Researcher: The target is a DUF4304 domain-containing protein from Nocardioides.

Target sequence: MTTGEASTAKDKVAAILKQRVAPELRAMGFKGSGQNYHLPVPGHFALLGFQKARFGTRHDVMFTINLLACSHADWAALAQTKPYYGEKPIVGAMYPPPVWGQRIGFVMPEPHDHWWHVLDDTDSDALADEVIDALREYGVPALRAHLPAD

Starting minibinder sequence: MTLQEMYDEFERLEDELFDLPGSEELDALFRRFMAQMAGTEEMEWVIRNYEQGGDFPVALMLMMRIYPDDPTFSEIFREFLAILRRLLEEKRQ

Predicted starting complex, target first:
Amino acid sequence: MTTGEASTAKDKVAAILKQRVAPELRAMGFKGSGQNYHLPVPGHFALLGFQKARFGTRHDVMFTINLLACSHADWAALAQTKPYYGEKPIVGAMYPPPVWGQRIGFVMPEPHDHWWHVLDDTDSDALADEVIDALREYGVPALRAHLPAD
Amino acid sequence: MTLQEMYDEFERLEDELFDLPGSEELDALFRRFMAQMAGTEEMEWVIRNYEQGGDFPVALMLMMRIYPDDPTFSEIFREFLAILRRLLEEKRQ
Repeated sequence: MTTGEASTAKDKVAAILKQRVAPELRAMGFKGSGQNYHLPVPGHFALLGFQKARFGTRHDVMFTINLLACSHADWAALAQTKPYYGEKPIVGAMYPPPVWGQRIGFVMPEPHDHWWHVLDDTDSDALADEVIDALREYGVPALRAHLPAD
Repeated sequence: MTLQEMYDEFERLEDELFDLPGSEELDALFRRFMAQMAGTEEMEWVIRNYEQGGDFPVALMLMMRIYPDDPTFSEIFREFLAILRRLLEEKRQ
């Protein structure tokens, strides 16, 4: 007999991001909602986005976090040579230097492509704590390190 | 469909796209278009992003920026919307 039959991985991810992670991002100064956030820094793009794996199910979801930093001036110069880059970068897309873009796992200790794996029986609070800790200790500091100092 | 119309529709769907489970039908659609357009620098950029685990929203946004007036892409975008609507209706049950 299982007690978790009514709560799916999909529902848990939605709750983790909306109820636990988003408030912490906003407390760190981010604006945005859902899967896309930015840090208001004059003259810079400073972006943070959640990404779900393409082939999950409502019972088996993996997600990660993409980070991007680039000055407006550097972006304008790149977009001059490749107009299809558009007016602003897309977090999660690959761009050449001087755009800095990275998945969060590569700025954590023992760098690798780190994804959180959510199942119907996942402890949502423990997983939310892991995501928040990764953001606070590694992801957001790495993003800020590519932006001008306060 | 114009670039602005595509962006407006994408913005209306963005949160719903994040909530979708994976779809082999959407993957096949994107791979078909990428194969049709392979061989340009722009499409190789899209393919690299997709192969490195890019999601459906990112792939679609890159294509919208490269092919805003391309009739083949407009057809792909319409097929995407049709599939998406069906998947979202199925998930509401």

Modeller: Every structure here, and the effect of every sequence change, is computed rather than measured.

Researcher: True or false: the first trial, E42N, weakens the binder's predicted hold on the target.

Modeller: True, it is predicted to weaken, so the starting design remains the incumbent. Binder Glu42, in helix 3, rests against target Tyr84. Asparagine keeps that packing and adds a hydrogen bond to the tyrosine, so the contacts don't explain the loss. An extra hydrogen bond does not guarantee a better design.

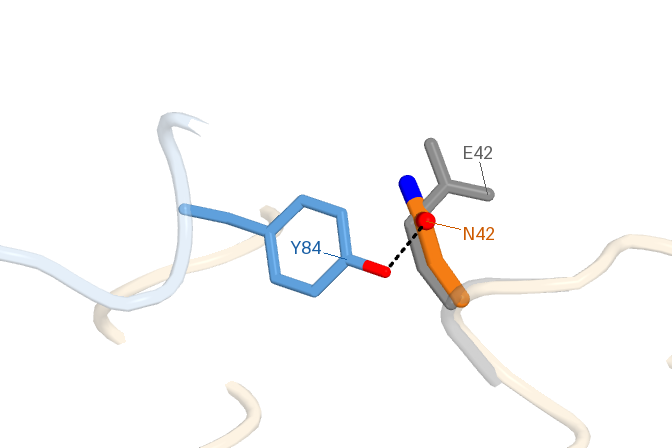
E42N beside target Tyr84, with the old side chain in gray, the new one in orange and the target in blue. Here and below, any dashes link polar atoms that lie close in one sampled model; the text follows the consensus of the predictions, so the two can differ.

Researcher: Assume G22H/E41I is introduced. Is binding predicted to drop?

Modeller: Yes, sharply, and the pair is discarded. Binder Gly22, in helix 2, makes a backbone-to-backbone hydrogen bond with target Gly56, while Glu41 in helix 3 forms a salt bridge with target Lys82. The mutant cannot be placed reliably on the target. Histidine may crowd the close backbone approach, and isoleucine has no charge to offer the lysine, but either could be responsible.

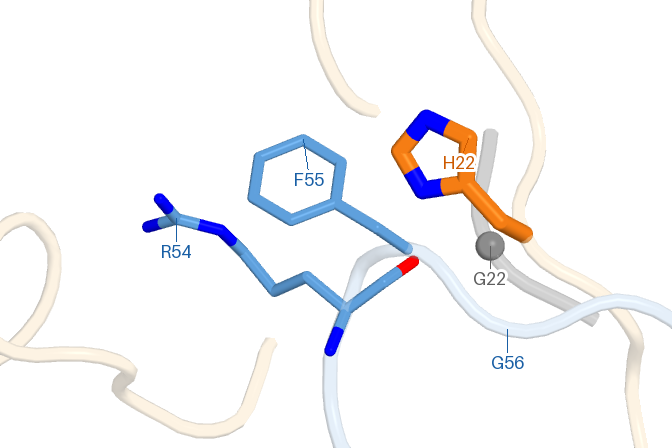
G22H near target Arg54, Phe55 and Gly56.

Researcher: Classify the predicted effect of G53M/G54Y on affinity: enhancing, neutral or detrimental?

Modeller: Strongly detrimental, so the incumbent stays. These glycines lie in the binder loop between helices 3 and 4. The backbone of Gly53 hydrogen-bonds to target Gln51 and Arg103, and that of Gly54 to target Arg54. With both replaced, no dependable binding arrangement emerges. Glycine permits tight turns and close approaches, which two large side chains probably obstruct.

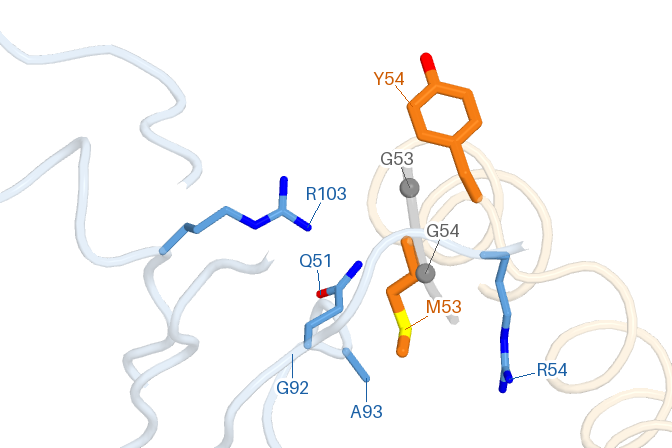
G53M/G54Y with target Gln51, Arg54, Gly92, Ala93 and Arg103.

Researcher: Should L20V go into an affinity-maturation round?

Modeller: It's optional, since predicted binding seems unaffected, and it isn't carried forward. Binder Leu20, at the end of helix 1, only grazes target Lys52, and valine just brushes target Gly56. Nearby, binder Asp15 gains a salt bridge to target Lys52, while binder Asp19 and Ser23 settle against target Arg58 and Phe55. However, binder Phe18 leaves target Gln35, and binder Gln52 loses its backbone hydrogen bond to target Arg103. The gains and losses appear to cancel.

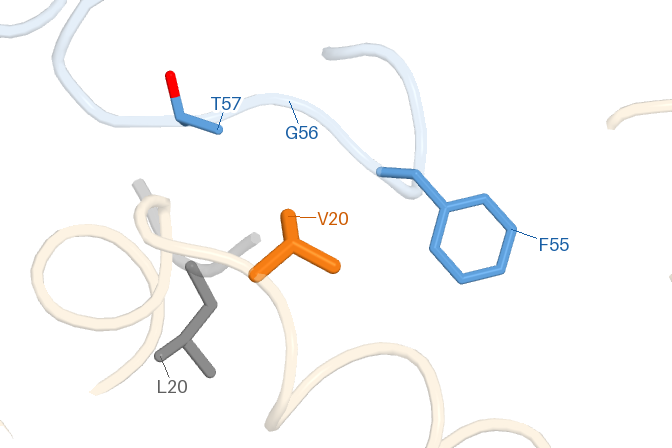
L20V near target Phe55, Gly56 and Thr57, with the old binder laid onto the new pose.

Researcher: True or false: E41Q/V58F makes this a weaker binder in the predictions.

Modeller: True, it comes out weaker and is set aside. Neutral Gln41 gives up the salt bridge and only skims target Lys82 and Tyr84. In binder helix 4, Val58 packs against target Ile90 and Ala93. Phenylalanine keeps both and reaches Gly92, though binder Asp55 loses touch with target Gln51. The missing charge or the added bulk could be the cost, and this trial can't separate them.

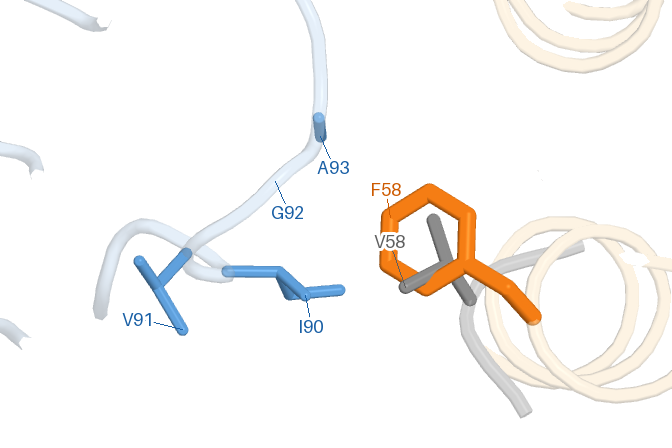
V58F against target Ile90, Val91, Gly92 and Ala93.

Researcher: Suppose V58E is introduced. Is binding expected to fall?

Modeller: Yes, it is expected to fall steeply, and Val58 stays. The valine's nonpolar contact with target Ile90 and Ala93 gives way to a complex too uncertain to interpret. A carboxylate there would probably have to shed water with no positive partner in return. Phenylalanine at least preserved the packing, which suggests this patch prefers a hydrophobic residue.

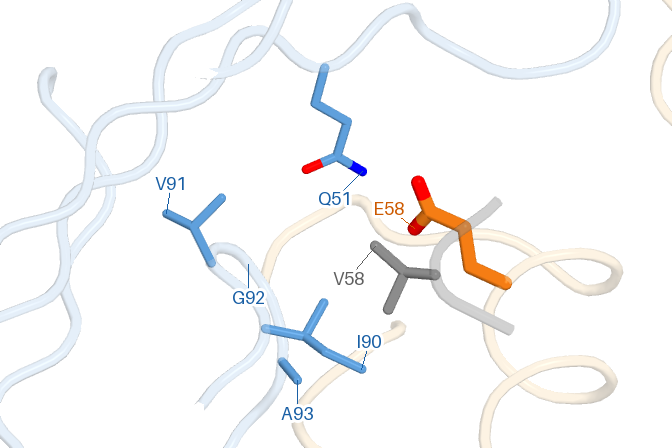
V58E with target Gln51, Ile90, Val91, Gly92 and Ala93.

Researcher: Is F18Q/P21Y predicted to be enhancing, neutral or detrimental?

Modeller: Neutral, so the incumbent is unchanged. Binder Phe18, in helix 1, packs against target Leu17, Gln35, Phe50, Gln51 and Lys52, and its backbone hydrogen-bonds to that lysine. Gln18 instead lies lightly against target Gly56, Thr57 and Arg58. In the following binder loop, Pro21 grazes target Gly56 and Thr57, whereas Tyr21 finds no consistent partner.

Binder Asp15 gains a salt bridge to target Lys10, and binder Asp19 and Ser23 pick up packing, but binder Tyr50, Gln52 and Gly54 lose backbone hydrogen bonds. Despite its many contacts, the phenylalanine seems replaceable when helix 1 can settle another way.

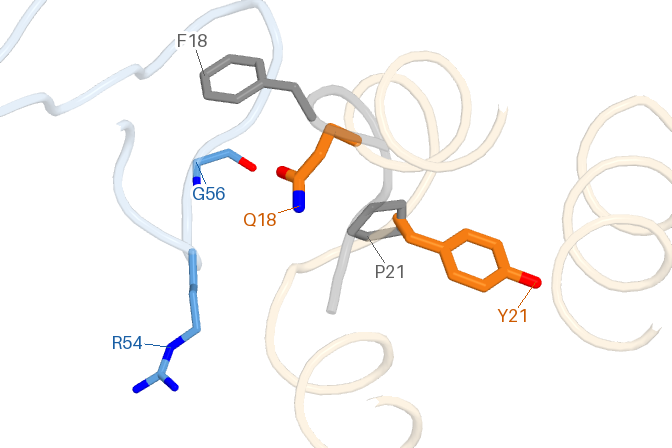
F18Q/P21Y near target Arg54 and Gly56, with the old binder laid onto the new pose.

Researcher: Does E42Y belong in a maturation round?

Modeller: No, it seems to undermine predicted binding badly and is dropped. Where binder Glu42 lay against target Tyr84, a second tyrosine might in principle stack, yet the mutant has no convincing docked position. The ring may be too large for the space, although size would not account for the smaller loss with asparagine.

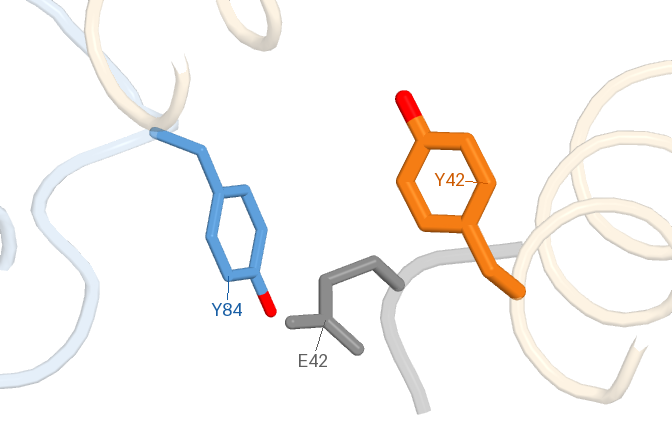
E42Y beside target Tyr84, with the variant laid onto the earlier design's pose.

Researcher: True or false: F18H/E42P lowers predicted affinity.

Modeller: False, it is predicted to bind far more strongly, and it becomes the incumbent. Binder His18 leaves the phenylalanine's site and lightly touches target Arg54, Gly56, Thr57 and Arg58. Pro42 still packs against target Tyr84. Binder Asp15 gains a salt bridge to target Lys10, Asp19 packs against target Arg58, and Ser23 hydrogen-bonds to the backbone of target Gly56. Binder Gln52 loses its bond to target Arg103.

Helix 1 seems to turn its acidic residues toward the target's basic ones, and proline may steady the start of helix 3 while offering Tyr84 a compact nonpolar ring. But F18Q/P21Y produced similar helix 1 contacts without a gain, and neither new mutation appears alone, so the credit belongs to the pair.

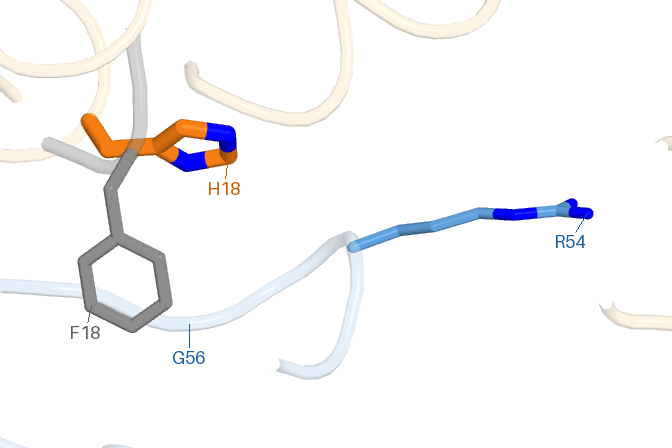
F18H near target Arg54 and Gly56, with the old binder laid onto the new pose.

Researcher: Assume W45F/K91A is added to that incumbent. Is binding predicted to drop?

Modeller: Yes, it is predicted to drop, and neither mutation is kept. Binder Trp45, in helix 3, packs against target Tyr84, Tyr85 and Tyr95 and hydrogen-bonds to the backbone of target Met94. Phenylalanine retains the packing but lacks the ring NH for that bond. Binder position 91, in helix 5, makes no lasting contact as lysine or alanine.

Binder His18, Tyr50 and Leu62 gain contacts, but Asp15 and Asp19 lose salt bridges to target Lys10, and Ser23 loses its bond to target Gly56. The tryptophan's hydrogen bond plausibly matters, though K91A can't be cleared.

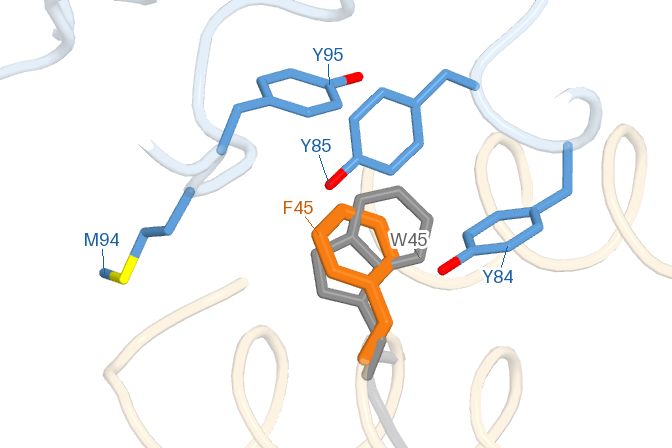
W45F among target Tyr84, Tyr85, Met94 and Tyr95.

Researcher: How would you classify the predicted effect of P42F/G53H?

Modeller: Severely detrimental, and the incumbent stands. Binder Pro42 packs against target Tyr84, and the Gly53 backbone bonds to target Gln51 and Arg103, but the mutant has no trustworthy placement. Either change could be at fault. The result echoes both the aromatic ring of E42Y and the added loop bulk of G53M/G54Y.

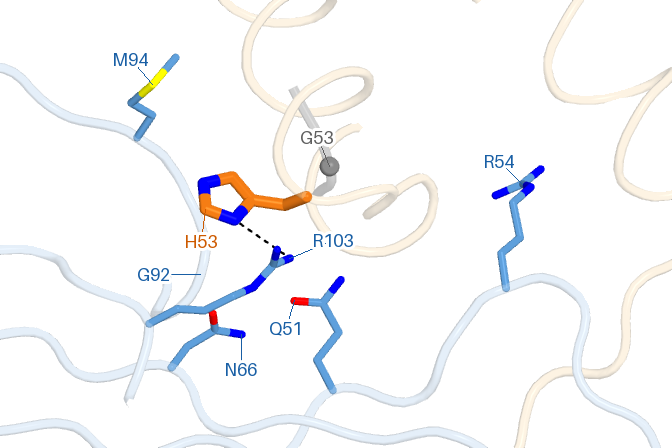
G53H with target Gln51, Arg54, Gly92, Met94 and Arg103.

Researcher: Should P21G go into a maturation round?

Modeller: Yes, it seems to boost predicted binding, and it joins F18H/E42P in the new incumbent. In this background binder Pro21 has no stable contact, and glycine only brushes target Gly56 and Thr57. The bigger changes are in binder helix 1, where Glu14 and Asp15 gain salt bridges to target Lys52 and His18 packs against it. A more flexible loop probably lets that helix settle against the lysine.

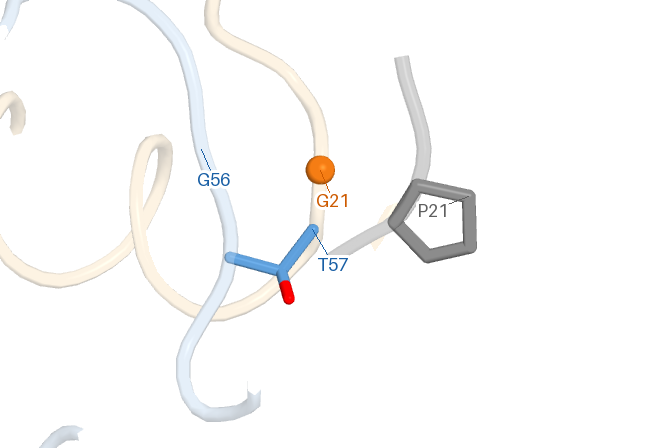
P21G near target Gly56 and Thr57.

Researcher: True or false: D15E weakens predicted binding.

Modeller: False, predicted binding barely shifts, and Asp15 stays. That binder aspartate bridges to both Lys10 and Lys52 of the target. The longer glutamate keeps the Lys10 bridge and packs against that residue, but loses Lys52, while binder Asn49 slips off target Ala93. Negative charge may matter more here than exact length.

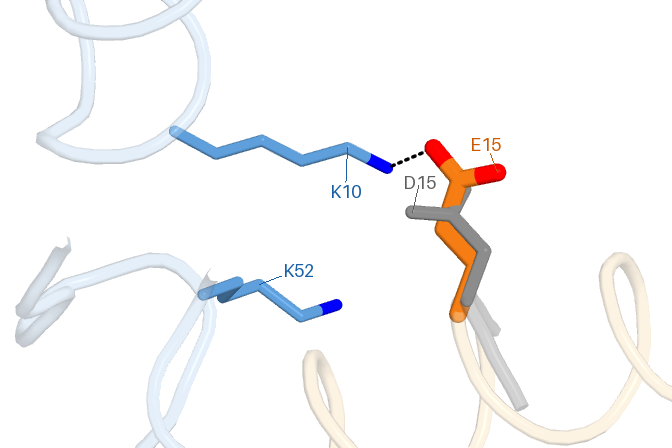
D15E with target Lys10 and Lys52.

Researcher: If E41L/N49D is introduced, is binding expected to drop?

Modeller: Yes, heavily, so the pair is rejected. Binder Glu41 pairs with target Lys82. Asn49, also in helix 3, packs against target Ala93 and Met94 and hydrogen-bonds to the Met94 backbone. The mutant yields no reliable complex. Leucine can't form the salt bridge, and aspartate lacks asparagine's hydrogen-bond donor. Every replacement of Glu41 has fared poorly, but always alongside another mutation, so its own share is uncertain.

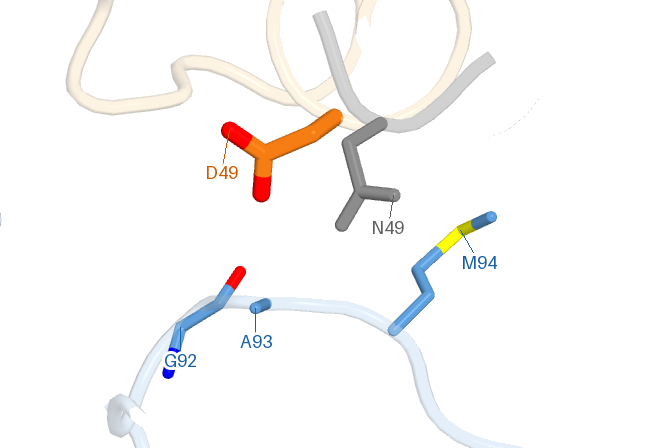
N49D near target Gly92, Ala93 and Met94, with the variant laid onto the earlier design's pose.

Researcher: Is G21Q predicted to be enhancing, neutral or detrimental?

Modeller: Detrimental by a wide margin, so Gly21 stays. Where the binder's glycine brushes target Gly56 and Thr57, glutamine grazes only Thr57. Binder Glu14 and Asp15 lose their salt bridges to target Lys52, and Asp19 loses its backbone hydrogen bond with target Arg58. This arrangement of helix 1 seems to depend on glycine's freedom, although proline and tyrosine were accommodated in earlier arrangements.

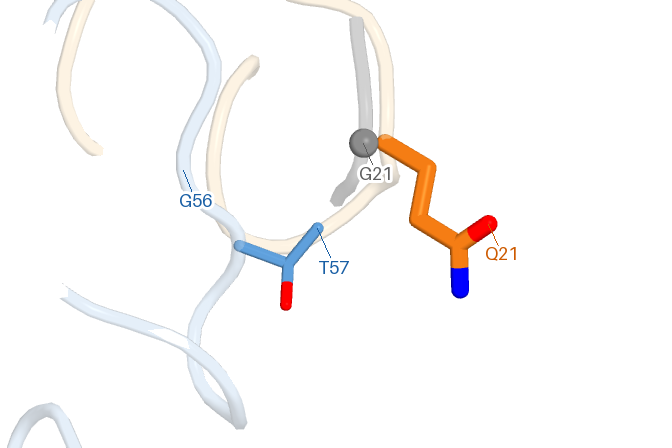
G21Q near target Gly56 and Thr57.

Researcher: Which design is best overall?

Modeller: The one carrying F18H/P21G/E42P. It has a confidently modelled interface and is predicted to bind far better than the start.

Final sequence: MTLQEMYDEFERLEDELHDLGGSEELDALFRRFMAQMAGTEPMEWVIRNYEQGGDFPVALMLMMRIYPDDPTFSEIFREFLAILRRLLEEKRQ

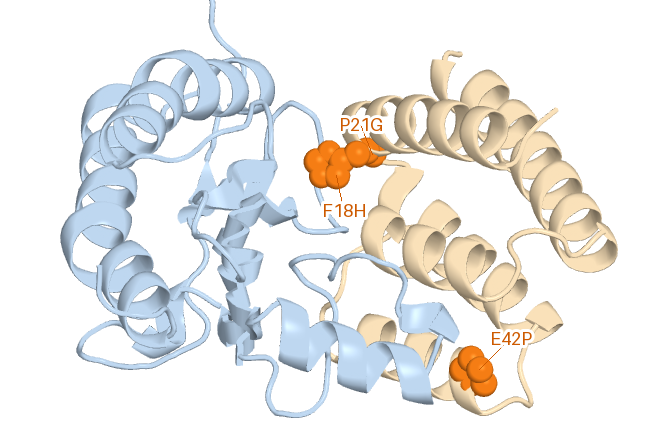
The final complex, with the target in pale blue, the binder in pale orange and side chains that differ from the start as orange spheres.

Researcher: What does this target want from a binder?

Modeller: The predictions favor acidic residues at binder positions 14, 15 and 19, facing target Lys10 and Lys52, with histidine at 18 and a flexible glycine at 21. In helix 3, they favor keeping Glu41 opposite target Lys82 and a compact proline at 42 against target Tyr84. Binder Trp45 meets the target's tyrosine cluster, and both it and Asn49 supply hydrogen bonds to the target's Met94 backbone. Binder Val58 and Met61 provide nonpolar cover for target Ile90, while binder Arg65 bonds to the backbone of target Tyr85 and Lys88.

The clearest things to avoid are a negative charge at binder position 58, tyrosine or asparagine at 42, and glutamine at 21. On the weaker evidence of paired mutations, the predictions also favor keeping bulk away from binder glycines 22, 53 and 54, whose backbones approach the target closely.